# Nanobody mutations against a bacterial YdhG-like domain-containing protein

Target, a YdhG-like domain-containing protein: MKNAPVSTIDQYIRQAPREVQAKLKEMRAIIKSALPPETTEKISYQMPTFFLRGNLVHFAAFKNHIGFYPTPTGVSAFEKELEKYETSKGAIQFPFGKPLPAALIKRIVKYRASENLNKK

Starting nanobody (VHH): EVQLVESGGGVVQPGGSLRLSCAASGSISSFDITAWYRQAPGKQRELVALIYDDGIILSADSVKGRFTISRVNAKDTVYLQMNSLRPEDTALYYCYMARARGSRYYEYWGQGTLVTVSS

Here is the predicted structure of the unmutated complex.
């Protein structure tokens, strides 16, 4: 019998190493609190995903950091605030050893929500 | 636990005005989102207006220029000023607030206040 696929953010978090589950829950809560309630959660690309008129943001646990994926526009719009973080192709790394920058994450999420809501 | 109580609904003629209030039982300064939603009979609940803690506002196209959301943290209250009311604005209006605290997400809904616009 195959393992059940991860189909929810809850399942994804439960399967992560126990020492990082609290920070993954924190990341989920920060993102969700900055989005309207009609935003849905799903798994895309095997990552926790928030959906609001399209894929909005993703995040995932890696060995030493959370990867946050707000798309390239979500990264470039905050380039100055992101100077102290490792970034790549539409991705930002938040090390597990440091507090999550909740205010910055909320601003990026709000920016992405505005982009999706303004599209046809 | 925060409770939200809407008030200010009622019956009004087309072109009239109403001000809805949403009083919270605790401090609202920590909420990321405060918003008004509405549900007309036979329709899905829809966003009317949303104000973030940093002052950014999102409004439905159908109410732009007529409805204004405001947030007064000192009074733990969110308002919706509704002007130039139309029959299609008839609905049950709900207050909504949400925040994150550590690893927990919290969201709160009021029970709603009825607005009826009829000639």
């Amino acid at each position: 019998m195959k393992n059940a696929p991860v189909s929810t953010i809850d399942q994804y978090i439960r399967q992560a190493p126990r020492e990082v589950q609290a920070k993954l829950k924190e990341m989920r809560a920060i993102i969700k609190s900055a989005l309207p309630p009609e935003t849905t959660e799903k798994i895309s690309y095997q990552m926790p995903t928030f959906f609001l008129r399209g894929n909005l943001v993703h995040f995932a646990a890696f060995k030493n950091h959370i990867g946050f994926y707000p798309t390239p526009t979500g990264v470039s719009a905050f380039e100055k605030e992101l100077e102290k973080y490792e970034t790549s192709k539409g991705a930002i790394q938040f090390p597990f050893g440091k507090p999550l920058p909740a205010a910055l994450i909320k601003r990026i999420v709000k920016y992405r929500a505005s982009e999706n809501l303004n599209k046809k | 636990e925060v409770q939200l109580v809407e008030s200010g609904g009622g019956v009004v003629q087309p072109g009239g005005s109403l001000r809805l209030s949403c009083a919270a039982s605790g401090s609202i300064s920590s909420f990321d989102i405060t918003a008004w939603y509405r549900q007309a009979p036979g329709k899905q609940r829809e966003l009317v207006a949303l104000i973030y803690d940093d002052g950014i506002i999102l409004s439905a196209d159908s109410v732009k220029g007529r409805f204004t959301i405001s947030r007064v943290n000192a009074k733990d209250t969110v308002y919706l000023q509704m002007n130039s009311l139309r029959p299609e604005d008839t609905a049950l209006y709900y207050c909504y607030m949400a925040r994150a605290r550590g690893s927990r997400y919290y969201e709160y809904w009021g029970q709603g206040t009825l607005v009826t616009v009829s000639s």

The site on the target comprises a helical stretch from Lys25 to Ala34, the following loop through Glu38, and a helical stretch from Lys106 to Asn118. Numbering is sequential along each chain and follows no antibody scheme. All structures and outcomes here are computed predictions, not measurements. The starting nanobody is the first running best.

## Variant 1

Asp32Tyr and Ile33Thr in CDR1 accompany Leu58Lys in CDR2. Asp32 hydrogen-bonds to target Ser33 and pairs with target Lys106, Ile33 rests on target Ala34 and Leu35, and Leu58 grazes target Leu117. Predicted affinity worsens greatly. No reliable bound structure emerges, and the three mutations cannot be judged separately.

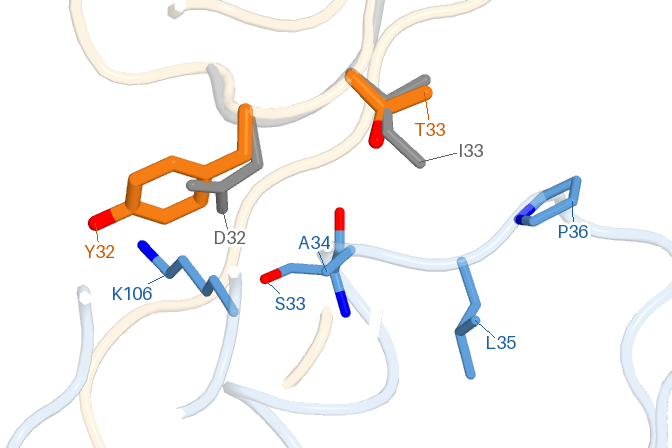
Asp32Tyr and Ile33Thr laid onto the earlier pose near target Ser33, Ala34, Leu35 and Lys106, with old side chains gray, new ones orange and target residues blue. Only one of the repeated predictions is pictured each time, with dashes for its possible hydrogen bonds; the description keeps to bonds found in a majority of the models.

## Variant 2

Leu58Ile is paired with Ser103Ile in CDR3, where the serine lies against target Lys25 and Glu26. Were the binder to take on both, predicted binding would improve, so both are carried forward. Ile58 now packs against target Leu117, and Ile103 additionally reaches target Ala22. Added nonpolar contact at either position could account for the gain.

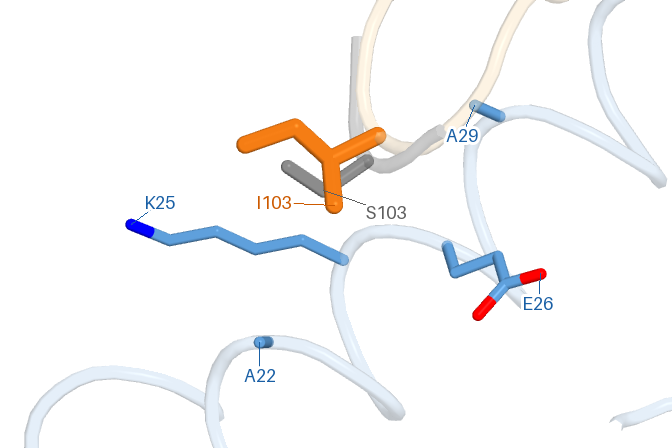
Ser103Ile beside target Ala22, Lys25, Glu26 and Ala29.

## Variant 3

Tyr105Ile replaces a CDR3 ring that covers target Ala29, Lys32 and Ser33. Compared with the running best, it produces much tighter predicted binding and is retained.

Ile105 touches only Lys32 and Ser33 of the target, and binder Asp32 releases target Ser33. However, binder Asp32 and Ile56 now pack on target Lys110, and the Ile57 backbone hydrogen-bonds to target Asn118. The smaller side chain may let the nanobody settle against the other helix.

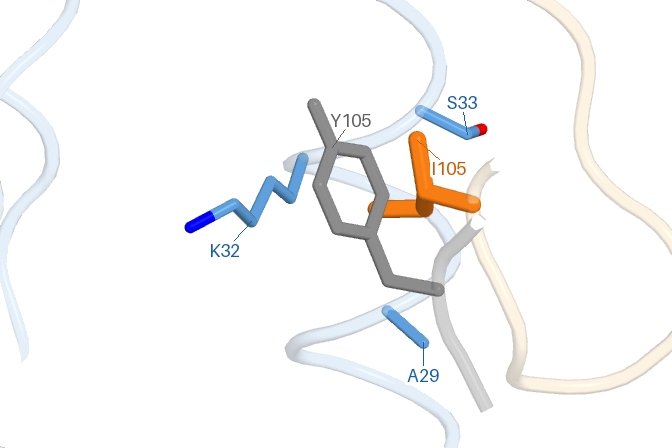
Tyr105Ile beside target Ala29, Lys32 and Ser33.

## Variant 4

Ile58Leu restores the original residue where isoleucine now contacts target Ala113, Ser114, Leu117 and Asn118. Set against the running best, the variant is far inferior in predicted binding. Leu58 keeps only target Ser114, and binder Asp32 and Ile56 lose target Lys110. Since the two residues are isomers, shape probably matters: branching next to the backbone seems to suit this helix face.

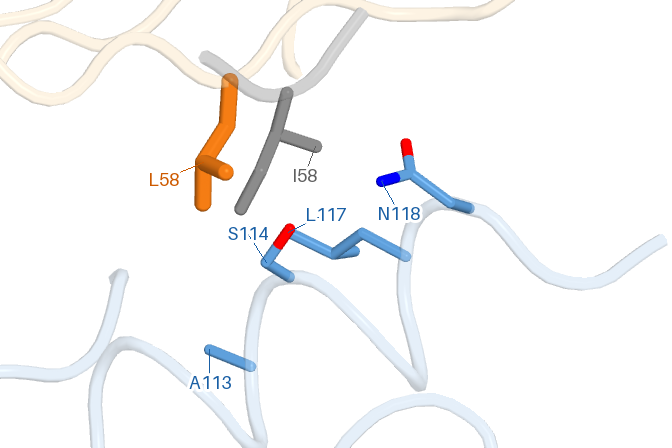
Ile58Leu beside target Ala113, Ser114, Leu117 and Asn118.

## Variant 5

Ile58Leu returns with Ile56Tyr, which replaces a CDR2 side chain resting on target Lys110. Carrying both, the binder is predicted to bind far worse than the running best. The complex cannot be modelled reliably. Leu58 is already costly alone, so little can be inferred about Tyr56.

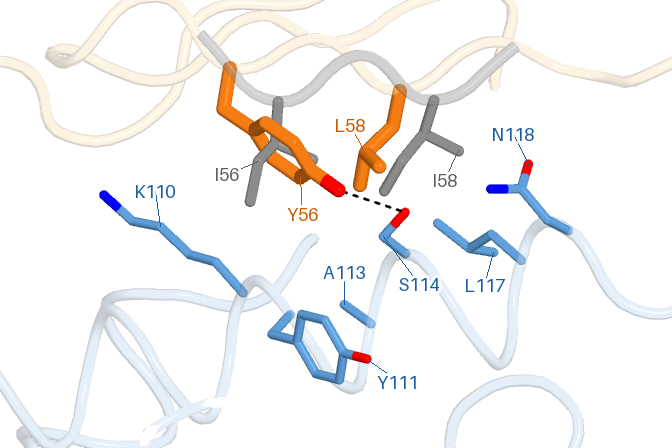
Ile56Tyr and Ile58Leu near target Lys110, Ala113, Ser114, Leu117 and Asn118.

## Variant 6

Asp32Asn neutralizes a residue salt-bridged to target Lys106 and Lys110, while Glu107Met alters a CDR3 residue skimming target Pro37. Swapped into the running best, they impair predicted binding. Asn32 only brushes target Ser33, Met107 remains peripheral, and binder Ile57 and Ile58 lose target Asn118. The missing charge beside the lysines is a plausible cause, though it is not isolated.

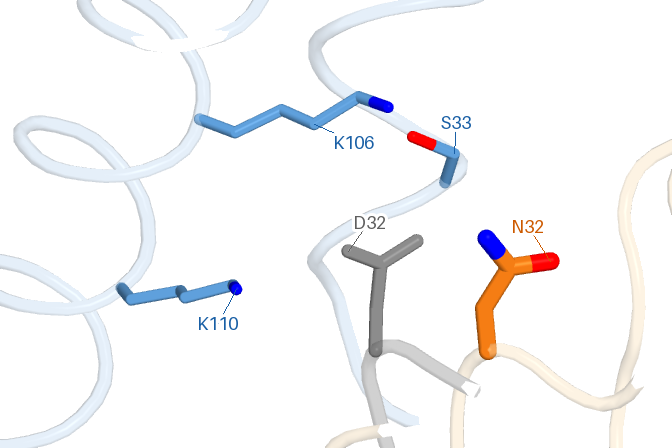
Asp32Asn near target Ser33, Lys106 and Lys110.

## Variant 7

Tyr52Ala truncates a CDR2 residue that hydrogen-bonds to the backbone of target Ala34 and packs against that residue and target Lys110. Predicted affinity falls sharply, and no dependable pose remains. The tyrosine spans both helices, and a methyl group presumably replaces neither its ring nor its hydroxyl.

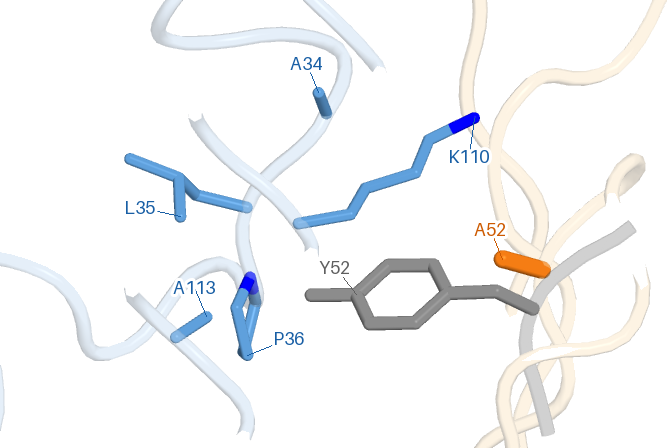
Tyr52Ala near target Ala34, Leu35, Pro36, Lys110 and Ala113.

## Variant 8

Ile33Tyr, Asp53Trp and Ile57Asn alter residues that, respectively, pack on target Ala34 and Leu35, pair with target Lys110, and bond through the backbone to target Asn118. Adopting all three would bring a large loss of predicted binding. Placement of the binder becomes uncertain. Crowding by two aromatic side chains and the loss of a salt bridge are both possible causes.

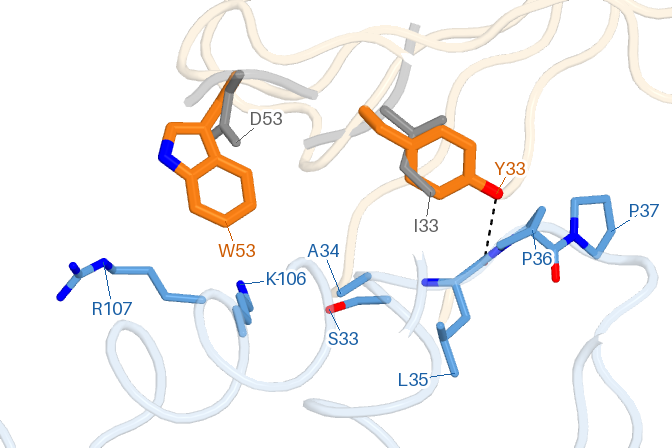
Ile33Tyr and Asp53Trp near target Ala34, Leu35, Pro36, Lys106 and Arg107.

## Variant 9

Leu50Gln, Ile57Val and Ile105Val are combined. Leu50 in CDR2 grazes target Pro36, Ile57 bonds to target Asn118, and Ile105 lies on target Lys32 and Ser33. Relative to the running best, they produce much looser predicted binding.

Gln50 stays marginal and Val105 adds target Ala29, but Val57 has no steady contact, and binder Ile58 and Lys64 also lose target Asn118. The binder may have tilted away from that helix, although no single mutation can be blamed.

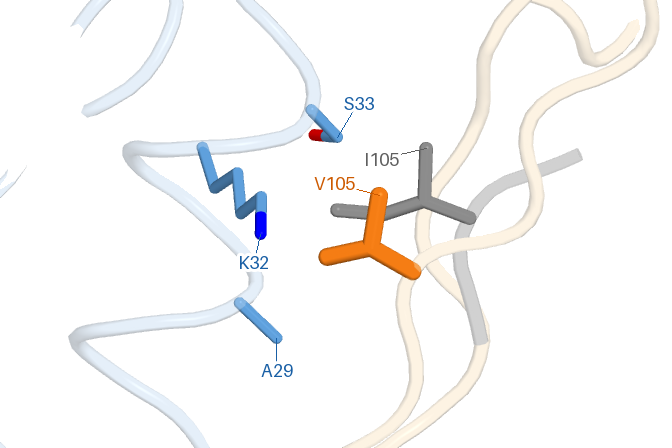
Ile105Val beside target Ala29, Lys32 and Ser33.

## Variant 10

Ile56Gln and Ile58Asp make polar two side chains lying along the target's Lys110 to Asn118 stretch, and Glu107Met again alters the residue near target Pro37. Against the running best, predicted binding is inferior. Asp58 hydrogen-bonds to target Ser114 and Asn118 but loses target Ala113. Gln56 makes only glancing contact and Met107 nothing steady. The new hydrogen bonds apparently do not offset the accompanying losses.

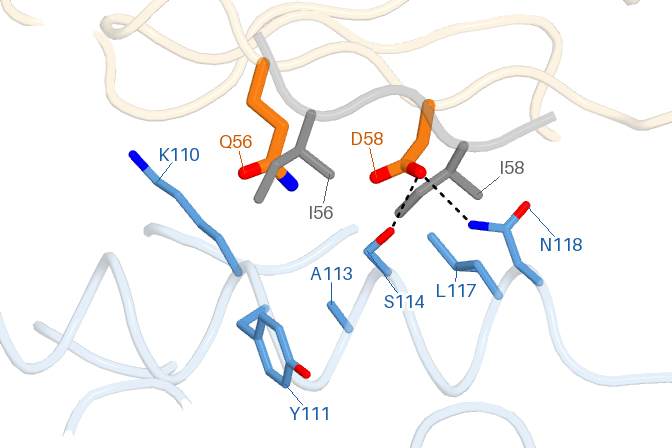
Ile56Gln and Ile58Asp near target Lys110, Ala113, Ser114, Leu117 and Asn118.

## Variant 11

Tyr52Ile puts a branched aliphatic residue in place of the tyrosine between target Ala34 and Lys110. Carrying it, the binder is expected to bind far worse than the running best. As with alanine, no trustworthy pose is obtained. Hydrophobic bulk alone seems insufficient without the ring's reach or its hydrogen bond.

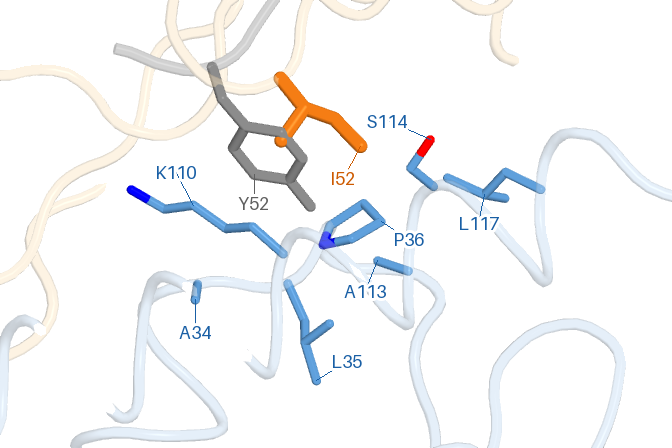
Tyr52Ile near target Ala34, Leu35, Pro36, Lys110 and Ala113.

## Variant 12

Asp32Ser removes the charge facing target Lys106 and Lys110, and Ile58Gln replaces the side chain covering target Ala113, Ser114, Leu117 and Asn118. Introduced into the running best, they severely impair predicted binding. The pose is unresolved, and disruption at either end of this helix could be responsible.

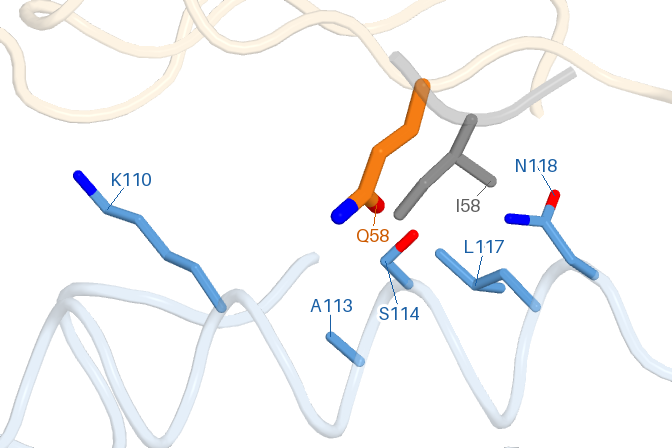
Ile58Gln near target Ala113, Ser114, Leu117 and Asn118.

## Variant 13

Ile57Tyr changes a CDR2 residue whose hydrogen bond to target Asn118 comes from its backbone. Predicted affinity worsens. Tyr57 makes no steady contact, binder Lys64 loses its bond to the backbone of target Asn118, and binder Ile56 leaves target Lys110. The side chain may act indirectly, by positioning its neighbors.

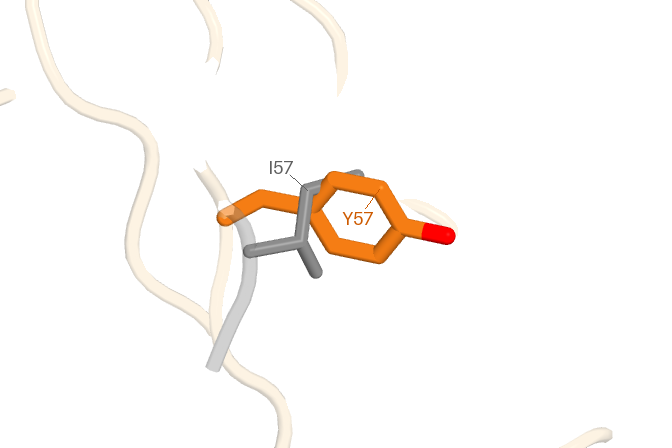
Ile57Tyr, with no target residue near enough to be drawn.

## Variant 14

Tyr52Asp and Asp53Val replace the two neighbors engaging target Lys110, while Ile105Phe restores a ring over target Lys32 and Ser33. Were the binder to accept them, a large loss of predicted binding would follow.

Asp52 forms a salt bridge to target Lys110 but lacks the bond to target Ala34, and Val53 hardly touches the lysine. Phe105 regains target Ala29, while binder Asp32 returns to target Ser33. This resembles the starting arrangement, suggesting that the ring at 105 may contribute alongside the loss of Tyr52.

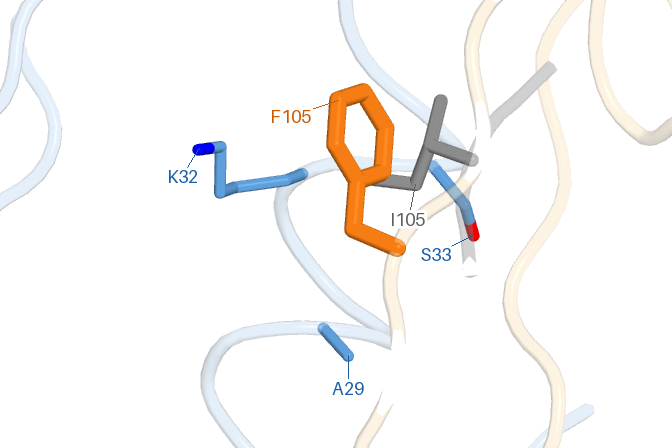
Ile105Phe beside target Ala29, Lys32 and Ser33.

## Variant 15

Asp32Trp alone replaces the carboxylate between target Lys106 and Lys110. Compared with the running best, it gives much looser predicted binding. Trp32 packs on target Ser33 and Ala34 and bonds to the backbone of the former, but both salt bridges vanish. Binder Ile33, Ile56 and Ile57 also lose contacts, so bulk may matter as well as charge.

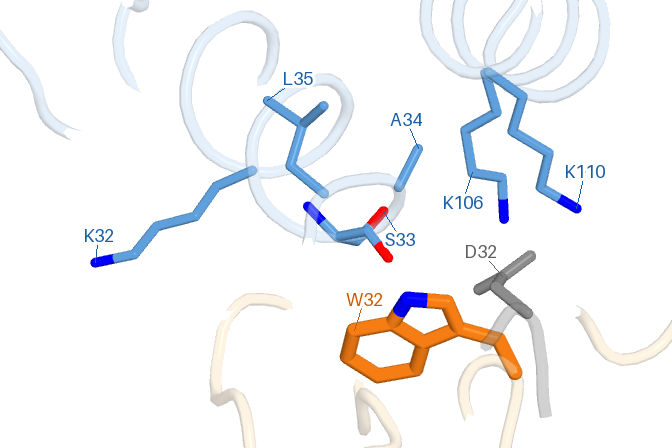
Asp32Trp near target Ser33, Ala34, Lys106 and Lys110.

## Variant 16

Ile56Leu, Ala98Ser and Ile103Leu are made together. Ile56 rests on target Lys110, Ala98 in CDR3 has no steady contact, and Ile103 by now lies on target Ala29. Set against the running best, the variant is superior in predicted binding, and all three mutations are carried forward.

Leu56 keeps target Lys110, Ser98 has no steady partner, and Leu103 moves onto target Lys25 and Glu26. Binder Asp54 takes over from Asp32 in pairing with target Lys110. Binder Lys64 bonds to target Asn118 as Ile57 releases it. Better overall seating is plausible, but no one mutation can be credited.

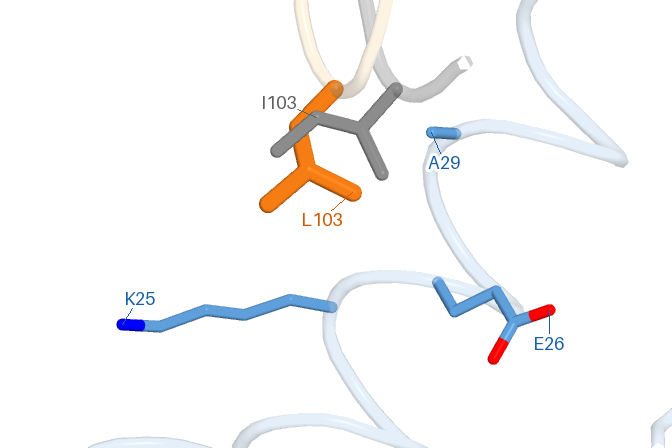
Ile103Leu beside target Lys25, Glu26 and Ala29.

## Variant 17

Asp32Leu, Tyr52Val and Tyr96Leu are combined. Asp32 now only skims target Ser33 and Lys106, Tyr52 still bridges target Ala34 and Lys110, and Tyr96 in CDR3 packs on target Pro37. With these, the binder is predicted to bind far worse than the running best. No credible pose results. Given the earlier replacements at 52, losing that tyrosine may be explanation enough.

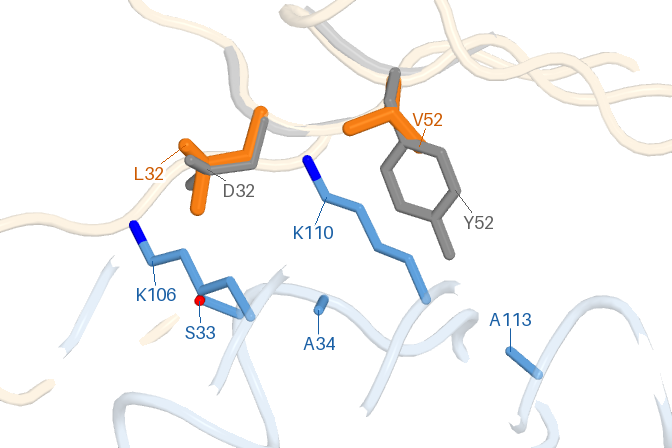
Tyr52Val and Asp32Leu laid onto the earlier pose near target Ser33, Ala34, Lys106 and Lys110.

## Variant 18

Leu103Asp puts a charge where leucine lies against target Lys25 and Glu26. Swapped into the running best, it impairs predicted binding. Asp103 only brushes target Lys25 and Ala29 and forms no salt bridge. This patch seems to favor packing along its side chains' hydrocarbon portions, and target Glu26 may repel the carboxylate.

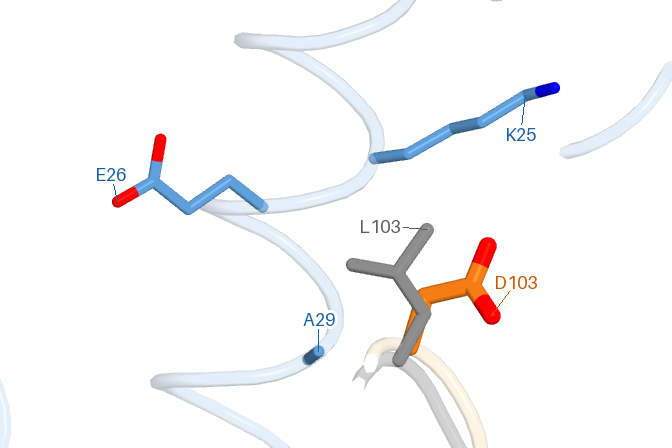
Leu103Asp near target Lys25, Glu26 and Ala29.

## The final design and the target's preferences

Variant 16 is the best overall, with a confidently modelled interface and far better predicted binding than the start. It carries Ile56Leu, Leu58Ile, Ala98Ser, Ser103Leu and Tyr105Ile.

Final sequence: EVQLVESGGGVVQPGGSLRLSCAASGSISSFDITAWYRQAPGKQRELVALIYDDGLIISADSVKGRFTISRVNAKDTVYLQMNSLRPEDTALYYCYMSRARGLRIYEYWGQGTLVTVSS

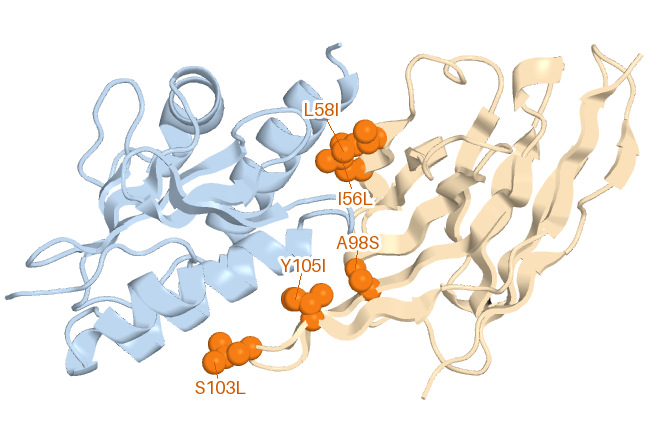
The final complex, with the target pale blue, the binder pale orange and side chains that differ from the start as orange spheres.

The predictions favor a binder that engages both helices, with Tyr52 bridging target Ala34 and Lys110. Along the helix bearing target Lys110, they favor isoleucine at binder position 58 and retain Asp53, Asp54 and Leu56 around the lysine. On the other helix, they favor aliphatic side chains: Leu103 against target Lys25 and Glu26, and Ile105 against target Lys32 and Ser33.

Binder Ile33 covers target Ala34 and Leu35, Tyr37, Tyr96 and Trp109 surround target Pro37, and Lys64 bonds to target Asn118, though none of these binder residues is tested alone.

The clearest changes to avoid are replacing Tyr52 and placing tryptophan at 32, tyrosine at 57 or 105, leucine at 58 or aspartate at 103. Polar residues at 58 and other replacements of Asp32 also fare poorly in the predictions, but only in combination with other mutations.